Design review of a nanobody against a Lactobacillus PAS domain-containing protein

The starting design is a 120-residue nanobody (VHH) that uses all three CDRs to sit against a PAS domain-containing protein from Lactobacillus. The target sequence may be just one domain of that protein. All structures and outcomes here are computed, with binding judged from predicted complexes and nothing measured. Numbering runs sequentially along each chain and follows no antibody scheme.

Target sequence: MAEALYQFTDQERALYEKTPLPLLVMQVIDGEYHALLASDEYCKMVGSDRESMLEYLNHHSFGRVYPADVVRLATFSASAVKYPQCHLTYRLSIKGEYHTLFAHSKRIKTEDGTILFLVTYFDLGNDQSQQDQGTK

Starting nanobody: QVQLQESGGGLVQPGGSLRLSCTASESISSFDLMGWYRQISGKERELVARIVTANGATDYSDSVKGRFTITRDNTKNTVYLQMNSLKRGDTAVYYCNALRGRPVPPGDIWGQGTQVTVSS

Modelled complex:
């Protein structure tokens, strides 16, 4: 692998973890997304502890995604690499029910030149009728 | 490289049942989504059913809801399609599909297809 995973300072980690928004910090290496860090608010939103959720994201990228949204989210992930920012909505299973999430991805460059993706989320709630339509 | 092998197709009377199997040459947990598509003669390939390999959540086309059931067995690297109450309109070549959403860009793999014929 030509690129190593980004190493946060303690100060950076604390800042991102305490961000008052649901946030993931991700890095892409050879087309693979690595979920490096999740904010406290992200963990609260998805109902999982940080370690468990990061492991899940890194090994089961789409495992809680509504089946009809998997292709759209995968296509979005490919687009997110190309553009400075982008967004989508998709359905994620939270405590056994699908919630529609709005996700906004912003590409940043660290001082050492590493490209990271800051993905913020808003939970728009659960709605059975929206889940059945599967449109965006 | 990765291969999908379908089996279980054949001739069946209307109202009958068949079970299709799709076995992957590697762990199906390495895919994010697996499913079945079909091509009715003279038409475009269409979705039948799909399953998220990690948690088993399913999605069905309207034409098969209540009649077909997709399941998976991660230990056998196999996805199944139980097809009940078959109709003449279900006659088609059925294809297994497996999708990886990563590395980006996403890619999928298709099986060779298995014929299902519903006829009296």

In CDR1, Asp32 rests against target Phe62, and Leu33 against target Pro67 and Val70. CDR2 gathers around the same area: Val52, Ala57 and Asp59 meet target Pro67, Arg50 lies against Ala68, and Val52 also touches Gly63, whose backbone forms a hydrogen bond with binder Asn55.

CDR3 reaches further across. Its Arg102 forms a salt bridge with target Glu32 and hydrogen bonds to the backbone of target Leu57 and Asn58. Binder Pro103 lies against target Gly31 and Glu32. Binder Val104 makes a backbone hydrogen bond with target Gly31 and nestles among Tyr33, Ser77 and Ala78, while binder Pro106 covers target Ala74. Each variant is built on the baseline, the best design up to that point, and compared with it. All mutations are in the binder.

Variant 1. Carrying p.Asp32Glu and p.Thr58Ser, the binder is predicted to bind far more weakly than the baseline. In the starting design, Asp32 of CDR1 lies against target Phe62, while Thr58 of CDR2 only grazes target Pro67. The variant cannot be placed reliably on the target, so there are no new contacts to examine. Both mutations look conservative, one adding a methylene and the other removing a methyl, but their effects cannot be separated.

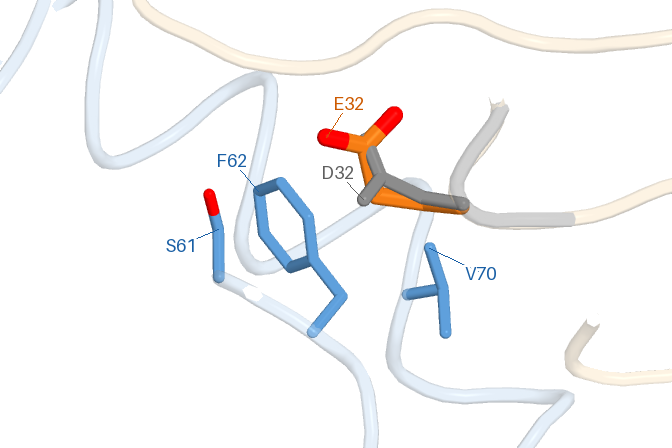
The site of p.Asp32Glu near target Ser61, Phe62 and Val70, with the variant overlaid on the baseline pose, the old side chain in gray, the new one in orange and target residues in blue. In every panel, a dashed line is a polar contact in that particular model; only those that persist from model to model count as bonds in the text.

Variant 2. According to the structural model, p.Asp108Phe greatly increases binding to the target. Asp108, late in CDR3, has no consistent partner, whereas phenylalanine settles against Val71 on a target helix. Binder Arg102 also picks up contact with target Phe62. The likely explanation is that an aromatic ring can cover a nonpolar valine that offers little to a short, charged side chain. This variant becomes the baseline.

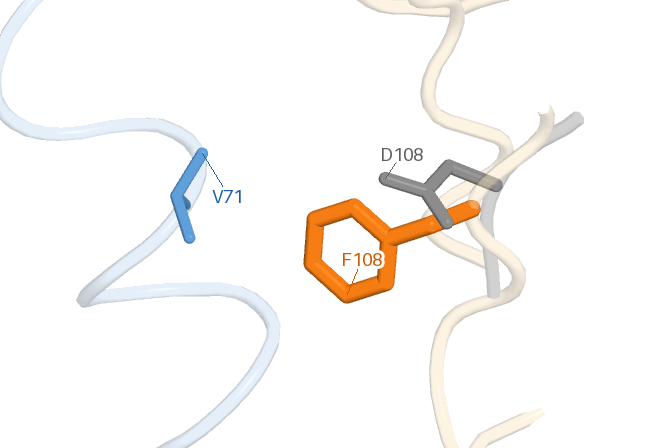
The p.Asp108Phe mutation beside target Val71.

Variant 3. Following p.Pro106Gly, the binder is expected to hold the target far more weakly. Pro106 in CDR3 sits against target Ala74, and with glycine there the model finds no dependable binding arrangement. The mutation removes a nonpolar ring and swaps the most constrained backbone for the most flexible, so it may cost both local contact and loop shape. Proline stays.

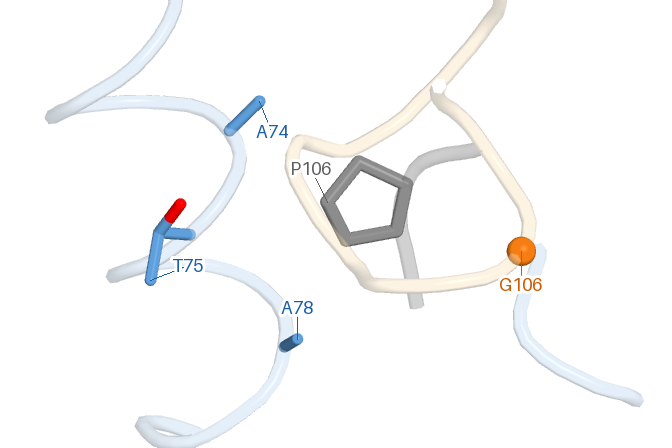
The site of p.Pro106Gly near target Ala74, Thr75 and Ala78, with the variant superposed on the baseline pose.

Variant 4. For p.Gly56Ala, predicted binding is essentially unchanged from the baseline. Neither glycine nor alanine at this CDR2 position makes a lasting contact with the target. The added methyl appears to be tolerated but has nothing to engage, and it is not carried forward.

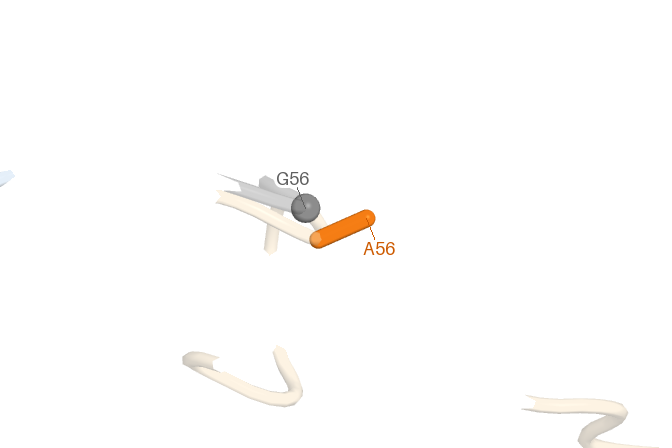
The p.Gly56Ala mutation, with no target residue near enough to draw.

Variant 5. When p.Ala54Gly and p.Asn55Gly are applied together, predicted binding strengthens. Position 54 in CDR2 only brushes target Gly63, both before and after. Position 55 gives up its hydrogen bond to the Gly63 backbone and retains a glancing touch, and binder Arg102 leaves target Phe62. The contacts therefore do not explain the gain. A run of glycines might let the CDR2 turn adopt a more comfortable shape, but neither mutation can be credited alone. Both enter the baseline.

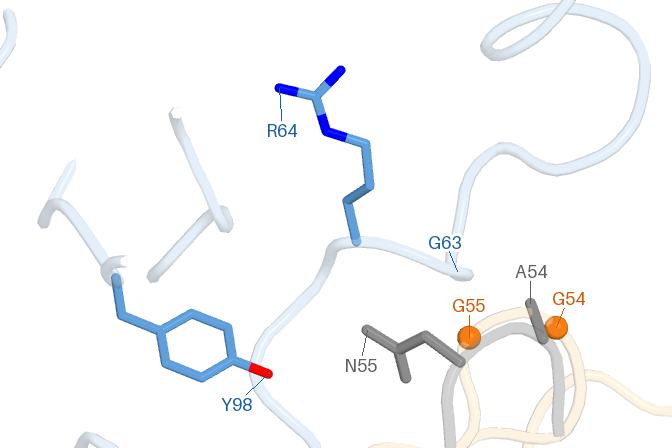
The p.Ala54Gly and p.Asn55Gly mutations near target Gly63, Arg64 and Tyr98.

Variant 6. With p.Arg50Gly, the binder is severely impaired in predicted binding. In the baseline, Arg50 of CDR2 lies across target Pro67 and Ala68. Glycine removes that whole side chain, and no trustworthy complex emerges. The lost surface is a plausible cause, although glycine could also loosen the binder's own structure here. The baseline stands.

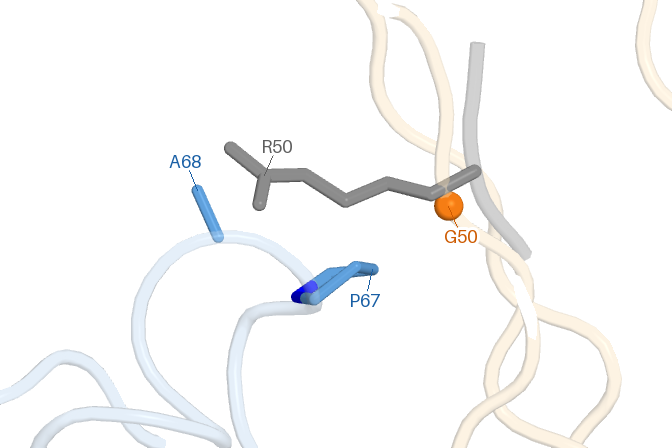
The p.Arg50Gly mutation beside target Pro67 and Ala68.

Variant 7. In the model, the pair p.Val52Ile and p.Ala57Gly sharply decreases binding. Val52 in CDR2 meets target Gly63 and Pro67. The larger isoleucine keeps Pro67 but exchanges Gly63 for Phe62 and Val70. Meanwhile position 57, stripped of its methyl, goes from resting on target Pro67 to skimming it and Tyr98. Extra bulk at one position and less at the other may upset the fit around the proline, though either mutation could be responsible. Neither is kept.

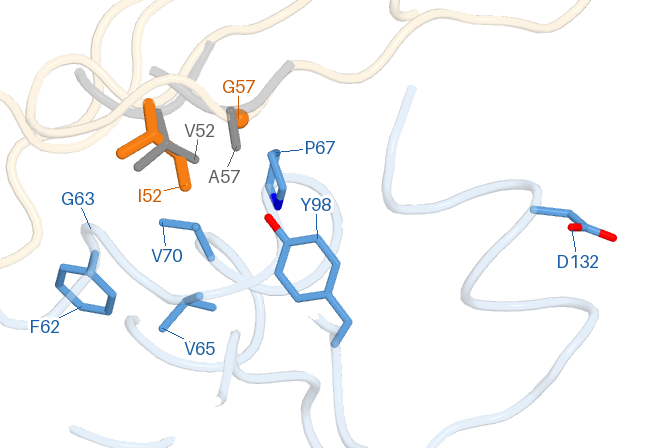
The p.Val52Ile and p.Ala57Gly mutations with nearby target residues, including Phe62, Gly63, Pro67, Val70 and Tyr98.

Variant 8. After p.Arg50Lys, the binder is predicted to bind more weakly. Lysine keeps the positive charge and the contact with target Pro67, but no longer meets Ala68. Charge alone is apparently insufficient, and arginine's longer reach or flat guanidinium group may matter. Arg50 is retained.

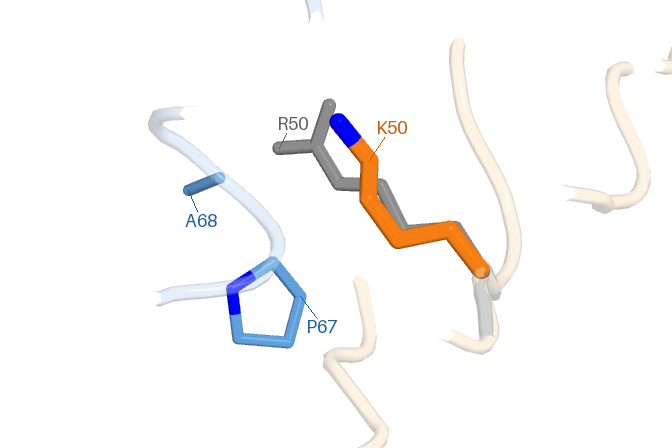
The p.Arg50Lys mutation next to target Pro67 and Ala68.

Variant 9. For p.Val52Thr, the computed result is weaker binding than the baseline. Threonine stays against target Pro67 but loses Gly63. Elsewhere, binder Leu33 gains contact with target Pro67, Leu99 with target Val70, and Arg102 a salt bridge with target Glu32, yet these do not compensate. Threonine has nearly the shape of valine, which suggests that a hydroxyl is a poor replacement for a methyl beside the proline ring. The mutation is dropped.

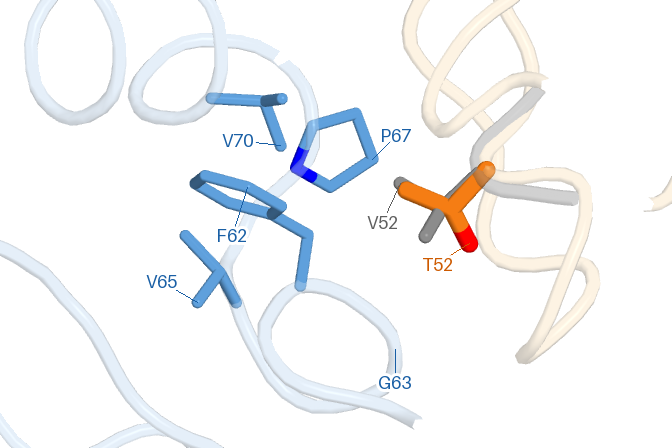
The p.Val52Thr mutation among target Phe62, Gly63, Val65, Pro67 and Val70.

Variant 10. When p.Arg50Met is introduced, binding should weaken greatly, according to the prediction. Methionine touches target Pro67 and Ala68 just as arginine does. Binder Asp59 gains a hydrogen bond to target Tyr66 and Leu99 reaches target Val70, while Val104 loses target Tyr33. These shifts do not readily account for so large a decline. A long nonpolar chain evidently reproduces only part of what arginine provides, and the baseline is unchanged.

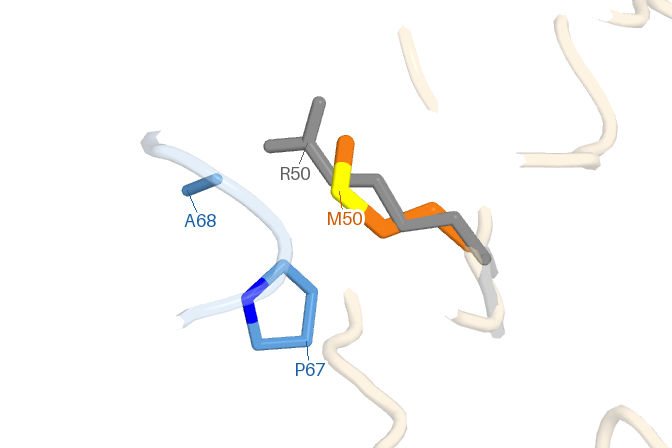
The p.Arg50Met mutation alongside target Pro67 and Ala68.

Variant 11. Carrying p.Val52Leu, the binder falls below the baseline in predicted binding. Leucine keeps both of valine's target partners, Gly63 and Pro67, so no missing contact explains the result. Taken with the threonine variant, it suggests that this position needs valine's compact, branched shape as well as its nonpolar character. Valine remains.

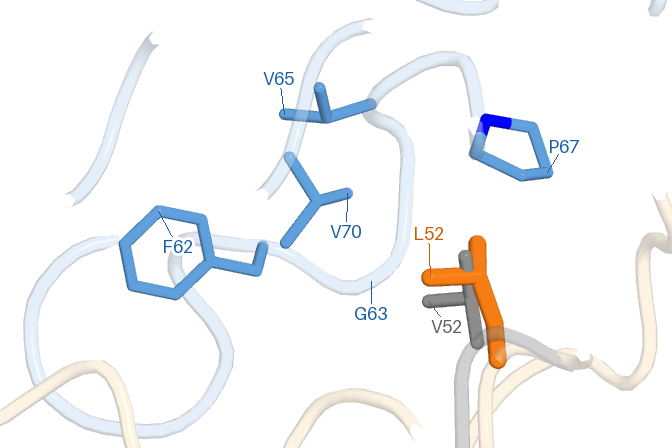
The p.Val52Leu mutation with target Phe62, Gly63, Val65, Pro67 and Val70.

Variant 12. The structural model indicates that p.Leu99Tyr greatly decreases binding. Leu99, near the start of CDR3, rests against target Val71 in the baseline, and the tyrosine variant has no well-defined position on the target. A larger, rigid ring with a hydroxyl may not fit between the loop and the helix. Although Phe108 suits this same valine, an aromatic residue need not suit every approach to it. Leucine is kept.

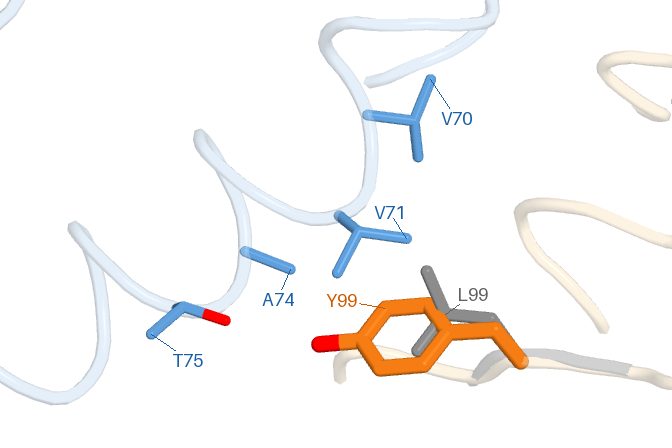
The site of p.Leu99Tyr near target Val70, Val71, Ala74 and Thr75, with the variant overlaid on the baseline pose.

Variant 13. Following p.Arg102Leu, the binder is expected to bind much more weakly. In this baseline, Arg102 of CDR3 lies against target Tyr33, and in some other models it forms a salt bridge with target Glu32. With leucine, the complex is too uncertain to interpret. A shorter, uncharged side chain that cannot donate hydrogen bonds is probably ill suited to this more polar part of the site. Arginine stays.

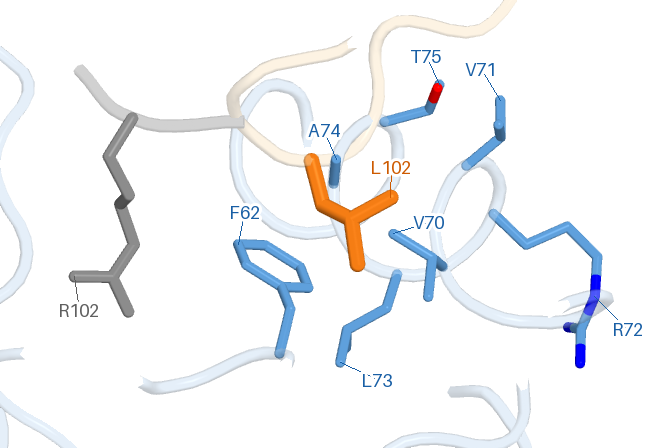
The site of p.Arg102Leu, with the variant superposed on the baseline pose and target Phe62 and Val70 through Thr75 drawn.

Variant 14. For p.Gly107Ile, predicted binding improves on the baseline. Neither residue at this CDR3 position has a stable target contact, but the neighboring part of the loop rearranges. Binder Arg102 gains a salt bridge with target Glu32, a backbone-to-backbone hydrogen bond with Tyr33 and contact with Asn58. In exchange, binder Pro103 and Val104 no longer press against target Gly31, and Val104 leaves target Ala78. The benefit seems indirect: a beta-branched residue in place of glycine may restrict the loop to a shape that seats Arg102 better. This variant becomes the baseline.

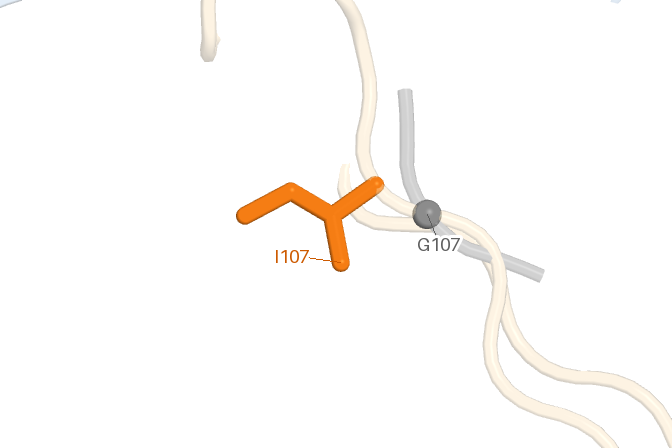
The p.Gly107Ile mutation, with no target residue within drawing distance.

Variant 15. When p.Arg50Tyr is applied, binding is expected to weaken. Arginine now touches target Ala68, whereas tyrosine covers both Pro67 and Ala68, and binder Asp59 gains a hydrogen bond to target Tyr66. The broader contact does not explain the poorer result. Glycine, lysine, methionine and tyrosine all fall short here, which suggests that arginine's combination of length, flat end group and charge is what fits. The baseline keeps it.

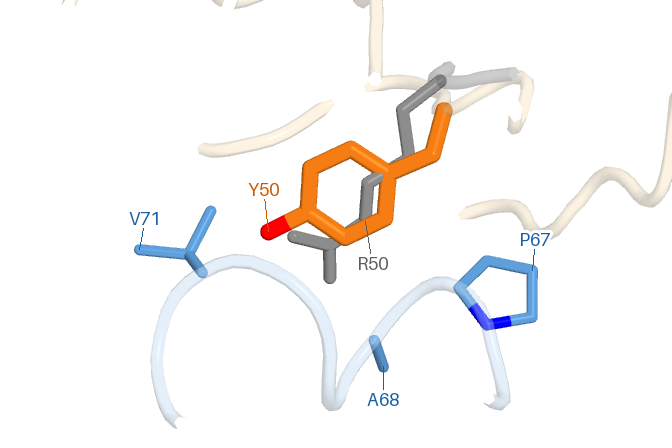
The p.Arg50Tyr mutation near target Pro67, Ala68 and Val71.

Variant 16. With p.Pro106Leu, the binder is heavily impaired in modelled binding. Proline meets target Ala74 and Thr75, while leucine retains only Ala74. Binder Arg102 loses its backbone hydrogen bond with target Tyr33, and Val104 shifts away from target Val28 toward Gly31 and Ala78. Binder Pro103 gains contact with target Glu32. Since both glycine and a sizeable nonpolar residue do poorly here, proline's ring probably matters for holding the loop in shape. The mutation is not adopted.

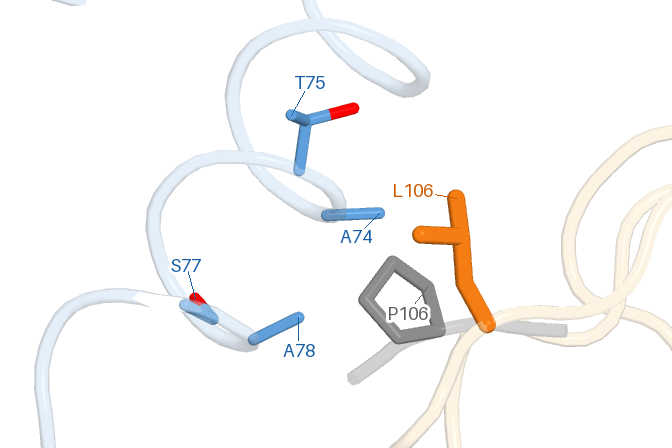
The p.Pro106Leu mutation with target Ala74, Thr75, Ser77 and Ala78.

Variant 17. According to the model, combining p.Thr58Ser and p.Pro105Arg decreases binding. Serine at 58, like threonine, makes only a fleeting contact with target Pro67, and neither residue at 105 in CDR3 engages the target consistently. The adjacent binder Val104, however, loses target Ser77. Removing a proline might relax the loop, but neither mutation is tested alone, so the cause remains open. Both are left out.

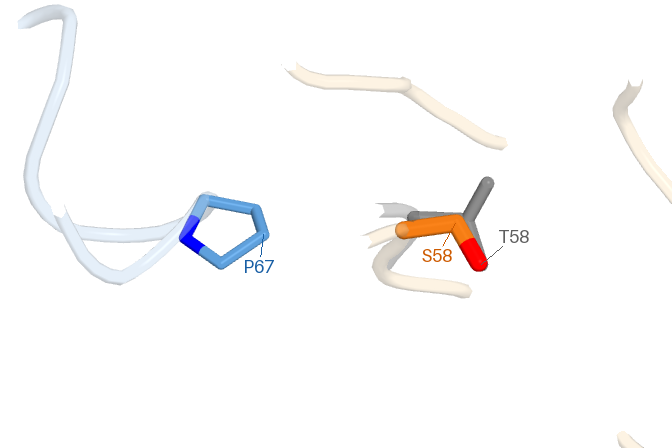
The p.Thr58Ser mutation beside target Pro67.

Variant 18. Following p.Gly101Asp, the binder is predicted to bind far more weakly. Gly101 in CDR3 just brushes target Phe62 and Ala74, and the aspartate variant yields no reliable complex. A carboxylate may be both crowded and poorly solvated between these nonpolar residues, or the loop may need backbone angles that favor glycine. The baseline is retained.

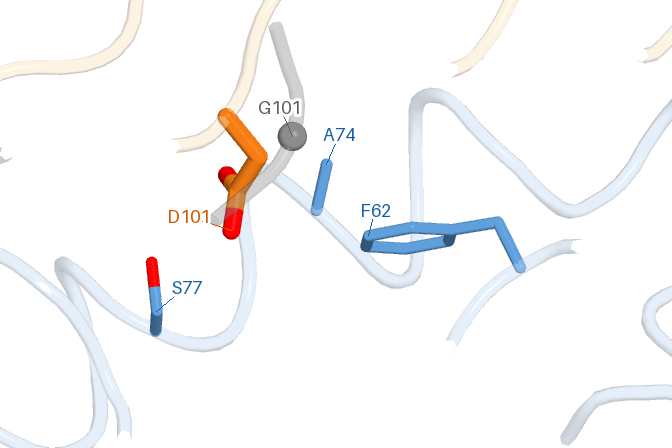
The site of p.Gly101Asp near target Phe62, Ala74 and Ser77, with the variant overlaid on the baseline pose.

The best design overall is variant 14, which carries p.Ala54Gly, p.Asn55Gly, p.Gly107Ile and p.Asp108Phe. Its predicted binding is far better than that of the starting design, and its interface is modelled with confidence.

Final nanobody: QVQLQESGGGLVQPGGSLRLSCTASESISSFDLMGWYRQISGKERELVARIVTGGGATDYSDSVKGRFTITRDNTKNTVYLQMNSLKRGDTAVYYCNALRGRPVPPIFIWGQGTQVTVSS

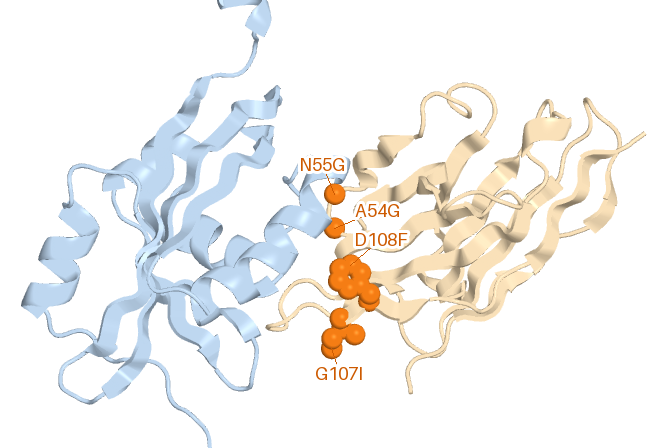
The whole final complex, with the target in pale blue, the binder in pale orange and the side chains that differ from the start as orange spheres.

For this target, the predictions favor closely fitted, mostly nonpolar cover along the helical surface from Pro67 to Ser77. Binder Val52, Ala57 and Asp59 surround target Pro67, Leu33 meets Val70, Leu99 and Phe108 share Val71, and Pro106 lies over Ala74 and Thr75, with Phe108 also reaching Thr75. The clearest gain comes from an aromatic ring in place of an unpartnered acid at binder position 108. Position 52 is best served by a small, branched, nonpolar side chain, position 99 by leucine over tyrosine, and position 50, against target Ala68, by arginine over every alternative tried.

Toward the target's strands, the models favor polar anchoring. Binder Arg102 pairs with target Glu32 and hydrogen-bonds to the backbone of Tyr33 and Asn58. Binder Val104 fits among target Val28, Tyr33 and Ser77 while bonding to the Gly31 backbone. Loop shape appears to support these contacts, with Gly101, Pro106 and Ile107 preferred in CDR3 and the glycines at 54 and 55 favored as a pair in CDR2.

The predictions argue against an acid at binder position 101, a nonpolar replacement for Arg102, loss of Pro106, and a larger or more polar residue at 52. Asp32, which rests on target Phe62, and Ala57, Thr58 and Pro105 are changed only in paired mutations that lower predicted binding, so their individual requirements remain uncertain. Conservative substitutions and added contacts are both unreliable guides here, as several variants keep or extend their contacts and are still predicted to bind more weakly.